Interviewer: The target is a bacterial B12-binding domain-containing protein: MTTAPVRVLLSKSFIDSHDRAIKTVATALRDASMEVVLIDYETPEDVVVAALDEDVDVVGLSFMSGGQVDVTATVLDALRTRGAGDVPVVVGGTIRPFDVPALEKAGVAAVFRGGEKLSAMAETFDRLGRRRREEVARHGTR

The starting antibody Fv, with each chain numbered sequentially, is: VH: EVQLVESGGGLVKPGGSLKLSCTASGFTFSSSQMSWVRQTPEKRLEWVAFISDDGSKKYYPDTVKGRFTISRDNAENTLYLQMSSLKSEDTAIYYCARIDRYGLAYWGLGTTLTVSS VL: DIQMTQSPSSLSASLGGRVTITCKASQDINILLAWYQHKPGKGPRLLIHYASKLAPGIPSRFSGSGSGRDYSFSISNLEPEDVATYYCLQEFSDGSFGAGTKLELK

Modelled complex:
């Protein structure tokens, strides 16, 4: 039985001063017994460094405007380069439908565009984090 | 420089078929998502079709679904719109558009379809 | 289907003046809104994306704002080249345009 809490990094751009949405998600994840590290990023590398330093199971990126595909692809590539390519990345916020195929092709594990219940989002984060832990246990640290 | 050149428009009777082409240059076509958008005689703009970069995802509004097919040939840098069961309501200028991080950022000059008896 | 109600349908204004065009969406579109300029014989030109961000190369006399269902677009210091039809586009779903606003100079 895996009883340790899933550990999630949630991040948005430091320029984005509207943080109510990401804090609402953070509260929902904590209410679902997950640990949440919440940061603002100046560069995509900040996300990667924080994810490694905190040994997170899942990374969540929240977008208000611009950078959805570019930042996400950079984070995914940097995680792979640093040996953490098994950490799933989830994307949410202001996401155009046209960006979803590009995000999925880049390797995003889930996309939240709005209208999802917070409980369904929490279930997704928990499932992705537990799946990652199971894979790490079978294959060791990468 | 990004260029999109549409062709294949013309006069067709109701119930007819026509295939539009759009030749692309100045960007990596095989990495770009593409759309067709039309302008009606009333000057309204309407989205008509979407295709992902590898062609694996295609989307249409209900007004054309089942009658129009978007396709691409990445080796020839060409986008297509196959139209069948044409109606007078399909009369429009048809634009080829490239989707990038800014949205529908680059558009061609359009090709005109007239559906008339 | 998301309906975009664009107002007004036409405008007449003086050189150097300011105009404002509005679009109201039938539902919250989460700032996924763009503004286009269209001149006869040319393809539409992207001016504004994400409701308020200027596209590359667009002068700062163009501006946009709004949230939720309600969006505005303004041109200040009107120039002769601004004579065109302007459209909003929602990018929240499958994409729908406002009916357009024809701008003329007095």

Designer: All structures and outcomes here are computed by a model, with nothing measured in a lab.

Interviewer: What happens with heavy K to H at position 57, heavy D to E at 100 and light K to L at 53?

Designer: Computed binding drops sharply. The original residues only graze the target: heavy K57 at P101 and E104, heavy D100 at R96, light K53 at S65. The mutant has no reliable docking position, which such faint contacts don't explain.

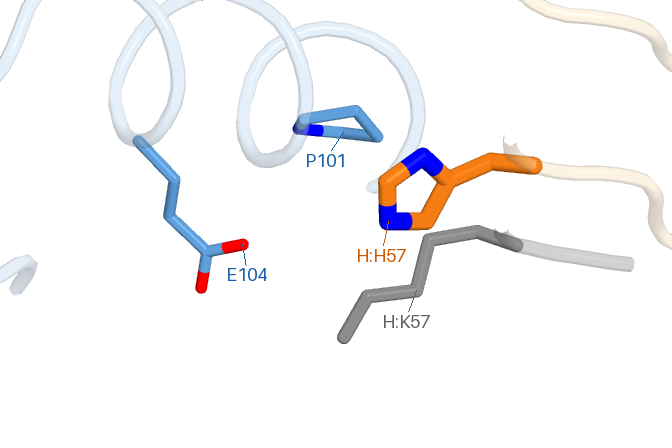
Heavy K to H at 57 near target P101 and E104, with the old side chain gray, the new orange and the target blue. The close-ups each come from a single predicted structure, whose polar contacts are dashed; the text follows the consensus of the predictions, so the two can differ.

Interviewer: Back on the starting design, what about heavy D to T at 53, R to K at 101 and G to K at 103?

Designer: These are predicted to impair binding severely. In the incumbent, heavy D53 and R101 form salt bridges with target K105 and D70, while heavy G103 brushes target R96. The model cannot place the mutant confidently. Losing an acid and putting a lysine beside an arginine are both plausible costs.

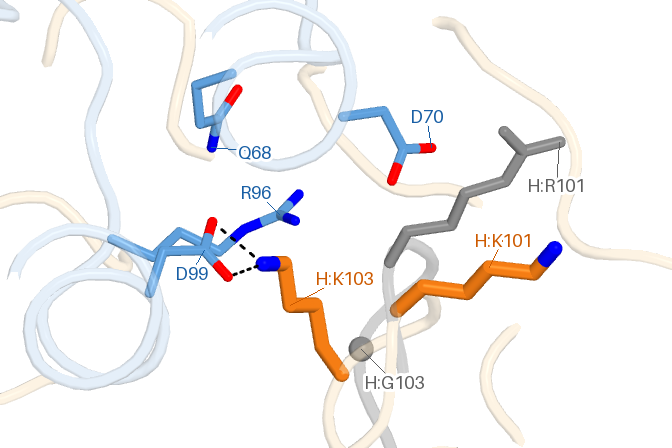
Heavy R to K at 101 and G to K at 103, with target Q68, D70, R96 and D99.

Interviewer: And heavy G to A at 103, with light L to M at 32 and Y to D at 50?

Designer: Computed binding falls steeply, and the docking becomes uncertain. Light L32 in CDR-L1 normally rests on target T94. Light Y50 in CDR-L2 covers target S65 and G66 and hydrogen-bonds to Q68. A short, charged aspartate may not replace that cover, though any of the changes could contribute.

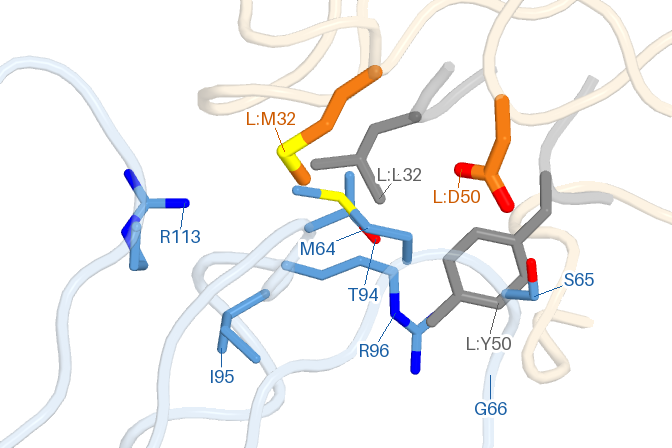
Light Y to D at 50 and L to M at 32, with target M64 to G66, T94 to R96 and R113.

Interviewer: Suppose heavy F goes to V at 50, light L to K at 32 and light Y to S at 50?

Designer: That is predicted to weaken binding greatly. Heavy F50 in CDR-H2 lies against target F98 in the incumbent. The mutant shrinks two aromatic contacts and brings a charge toward target T94. No dependable complex emerges, perhaps because so much nonpolar surface is lost.

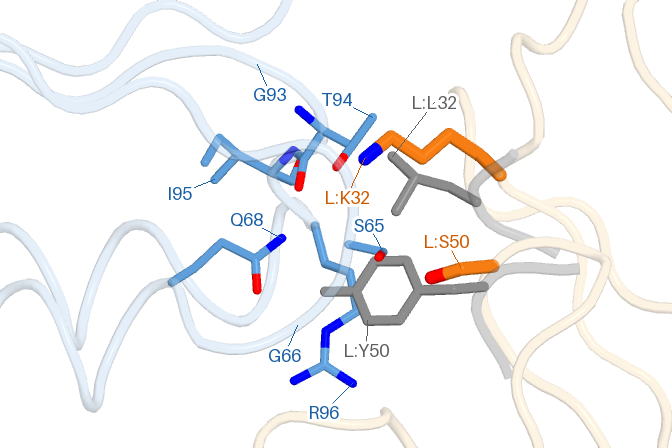
Light Y to S at 50 and L to K at 32, overlaid on the incumbent's pose, near target S65, G66 and G93 to R96.

Interviewer: How about heavy Y to M at 59, heavy I to L at 99 and light D to F at 94?

Designer: Computed binding goes up substantially, and this mutant becomes the incumbent. Heavy Y59 and light D94 have no lasting target contact. Now heavy M59 in CDR-H2 meets target P97 and F98, and light F94 in CDR-L3 meets F98. Heavy L99 in CDR-H3 keeps isoleucine's contact with that ring. Heavy Q33 and W47 also close against it, and heavy K57 settles on target P101. I infer that a fuller hydrophobic pocket around target F98 helps, but no change is tested alone.

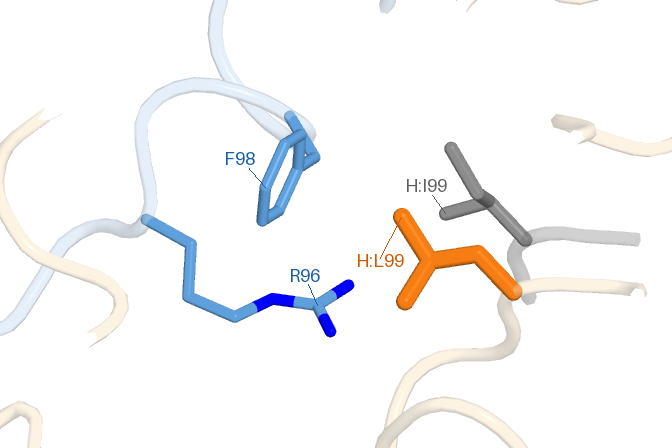
Heavy I to L at 99, with target R96 and F98.

Interviewer: From there, what do heavy K to Y at 57, heavy M to Y at 59 and light F to T at 94 do?

Designer: They are predicted to impair binding. Heavy Y57 stays on target P101 and adds a hydrogen bond to E104, and light E91 gains a salt bridge to target R96. But heavy Y59 only skims target P97, light T94 makes no stable contact, and light N30 and I31 lose contacts too. The polar gains apparently cannot offset an opened pocket.

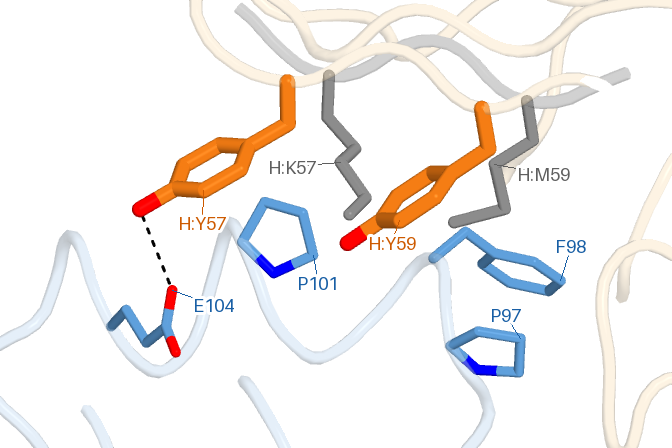
Heavy K to Y at 57 and M to Y at 59, with target P97, F98, P101 and E104.

Interviewer: What about heavy D to Q at 53, with light I to S at 31 and E to L at 91?

Designer: Computed binding goes down. Neutral heavy Q53 loses the salt bridge to target K105. Light I31 sits against target M64 and T94, whereas the smaller serine scarcely reaches T94. Light L91, though more hydrophobic, contacts target F98 less than glutamate does. Polar links to target D70 and Q68 also disappear, so the cost may be spread widely.

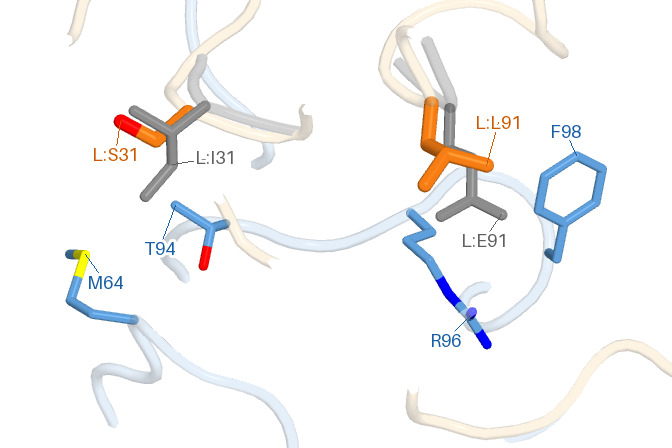
Light E to L at 91 and I to S at 31, with target M64, T94, R96 and F98.

Interviewer: Take heavy S to I at 52, heavy G to R at 103 and light L to D at 32.

Designer: The prediction is much weaker binding. In the incumbent, heavy S52 and G103 lightly touch target P101 and R96, and light L32 lies against target T94 and R96. The mutant's placement is unresolved. Aspartate might seem a partner for arginine, but it sacrifices nonpolar surface, and the larger heavy residues may crowd the interface.

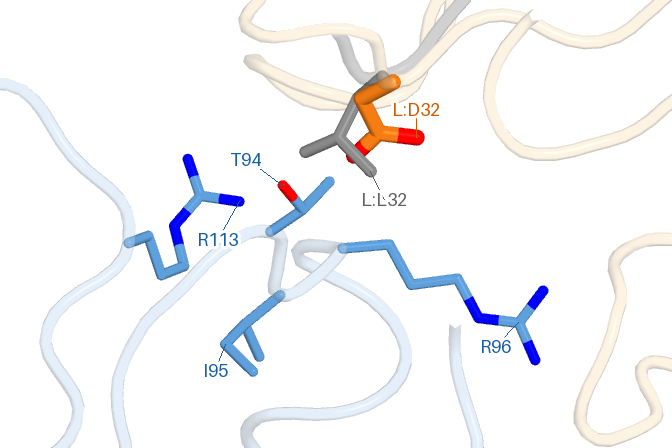
Light L to D at 32, with target T94, I95, R96 and R113.

Interviewer: And light L to W at 32, Y to G at 50 and E to M at 91?

Designer: Computed binding plunges, with no trustworthy arrangement to inspect. These positions normally cover target T94, R96, S65 and F98. Tryptophan may be too bulky, while glycine leaves no side chain to cover S65.

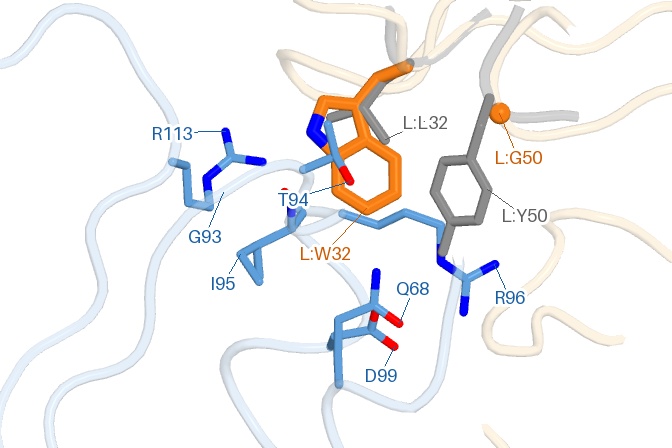
Light L to W at 32 and Y to G at 50, overlaid on the incumbent's pose, near target Q68, G93 to R96 and R113.

Interviewer: What follows from light L to T at 32, Y to E at 50 and F to Y at 92?

Designer: A large predicted loss of binding. Light Y92 keeps its backbone hydrogen bond to target R113. However, light T32 and E50 make only glancing contacts, around target T94 and S65, and light N30 and I31 lose their holds on R113 and T94. These target loops seem to prefer less polar cover.

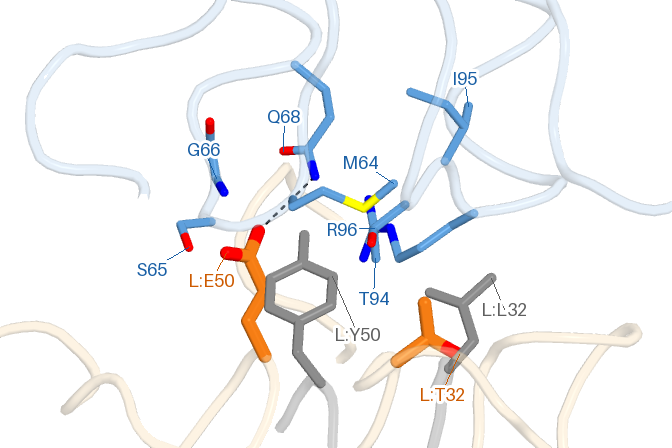
Light Y to E at 50 and L to T at 32, with target M64 to G66, Q68 and T94 to R96.

Interviewer: How does heavy L to Y at 99 fare with light N to S at 30 and F to Y at 94?

Designer: The mutant is predicted to weaken binding. Heavy Y99 still meets target F98, but light Y94 shifts from that ring to P97. Light S30 loses asparagine's hydrogen bonds to the backbone of target G93 and R113, probably because it is shorter. New hydrogen bonds to target R96 and S65 come with less packing elsewhere.

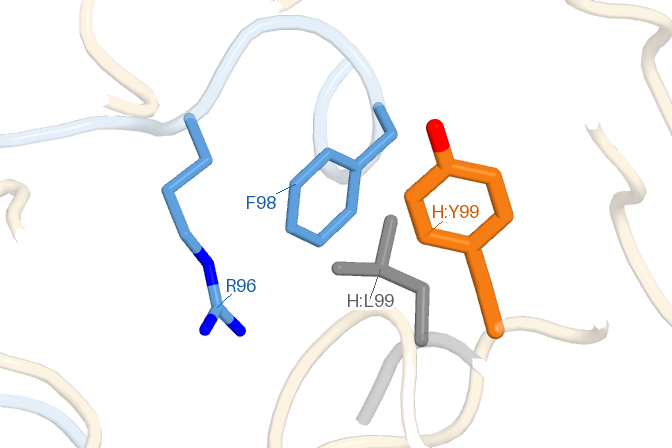
Heavy L to Y at 99, with target R96 and F98.

Interviewer: What about heavy D to Q at 100, heavy R to Y at 101 and light K to Q at 53?

Designer: Computed binding declines. Heavy Q100 retains a backbone hydrogen bond to target R96, and heavy Y101 makes another in place of the D70 salt bridge. Light Q53 moves closer to target S65, and light E91 pairs with R96. Losing the positive charge near D70 may matter, but the contacts give no clear explanation.

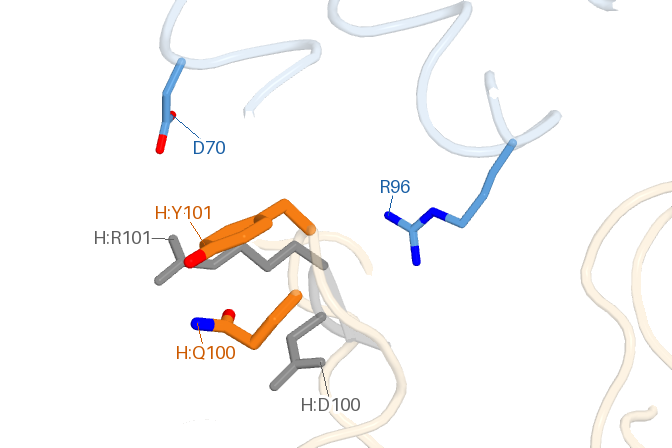
Heavy R to Y at 101 and D to Q at 100, with target D70 and R96.

Interviewer: Consider heavy Y to R at 102, light I to L at 31 and light F to I at 92.

Designer: They are predicted to impair binding heavily. Heavy R102 grazes target R96 as tyrosine does, now bringing like charges near. Light I92 keeps the backbone bond to target R113. Light L31 loses isoleucine's close fit on target M64 and T94, suggesting that branching matters. Heavy D54's salt bridge to target K105 also goes.

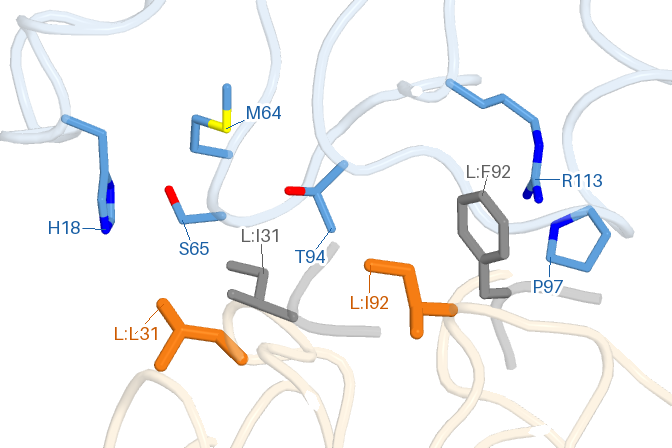
Light F to I at 92 and I to L at 31, with target H18, M64, S65, T94, P97 and R113.

Interviewer: And heavy L to K at 99, heavy R to A at 101 and light F to K at 94?

Designer: Computed binding goes far down, and the model finds no convincing complex. Two hydrophobic neighbors of target F98 become charges, which are probably costly to bury. Alanine also cannot form the salt bridge to target D70.

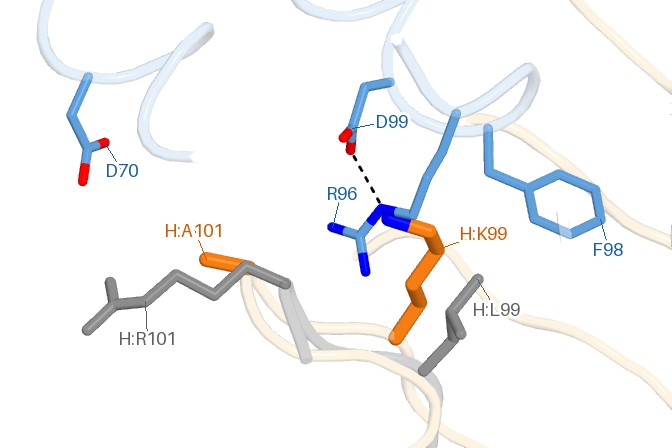
Heavy L to K at 99 and R to A at 101, with target D70, R96, F98 and D99.

Interviewer: What happens with heavy R to K at 101, heavy A to S at 105 and light Y to L at 50?

Designer: This is predicted to strengthen binding, so the mutant becomes the incumbent. Heavy K101 stays positive but only brushes target D70 and R96, without a salt bridge. Heavy 105 has no steady contact before or after. Light L50 keeps hydrophobic cover on target S65 while giving up T94 and the Q68 hydrogen bond. The contacts don't explain the gain, but they suggest that both lost polar links are dispensable.

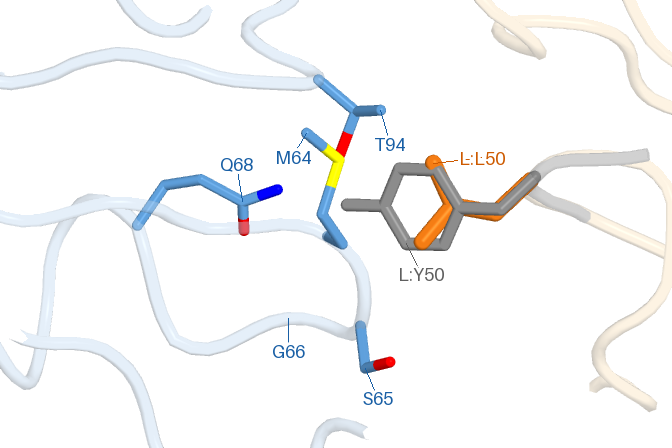
Light Y to L at 50, with target M64, S65, G66, Q68 and T94.

Interviewer: Which design is best overall?

Designer: That one, with a confidently modelled interface and far better predicted binding than the start. It carries heavy M59, L99, K101 and S105, and light L50 and F94: VH: EVQLVESGGGLVKPGGSLKLSCTASGFTFSSSQMSWVRQTPEKRLEWVAFISDDGSKKMYPDTVKGRFTISRDNAENTLYLQMSSLKSEDTAIYYCARLDKYGLSYWGLGTTLTVSS VL: DIQMTQSPSSLSASLGGRVTITCKASQDINILLAWYQHKPGKGPRLLIHLASKLAPGIPSRFSGSGSGRDYSFSISNLEPEDVATYYCLQEFSFGSFGAGTKLELK

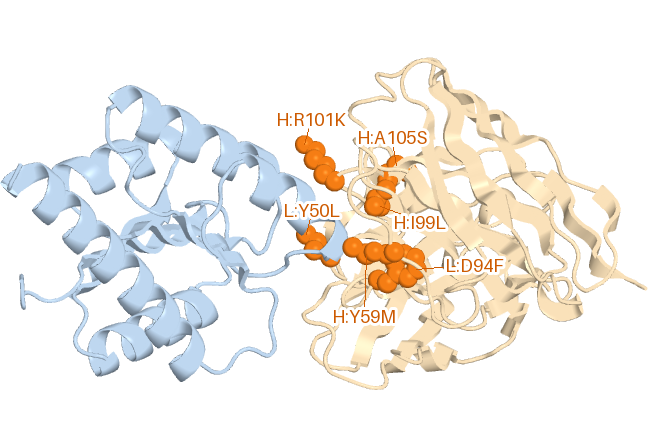
The final complex, with the target pale blue, the binder pale orange and changed side chains as orange spheres.

Interviewer: What does this target want from a binder?

Designer: The predictions favor a hydrophobic pocket around target F98, built from heavy W47, F50, M59 and L99 and light F94, with heavy Q33 and light E91 alongside. They favor light I31 and L32 against target T94, and leucine or tyrosine at light 50 over S65. Polar support comes from heavy D53 and D54 at target K105, light N30 at the backbone of G93 and R113, and backbone bonds from heavy D100 and light F92.

They disfavor charges in the pocket, small or acidic residues at light 50, and replacing light L32 or heavy G103. Since the changes always come in groups, each of these position preferences remains an inference.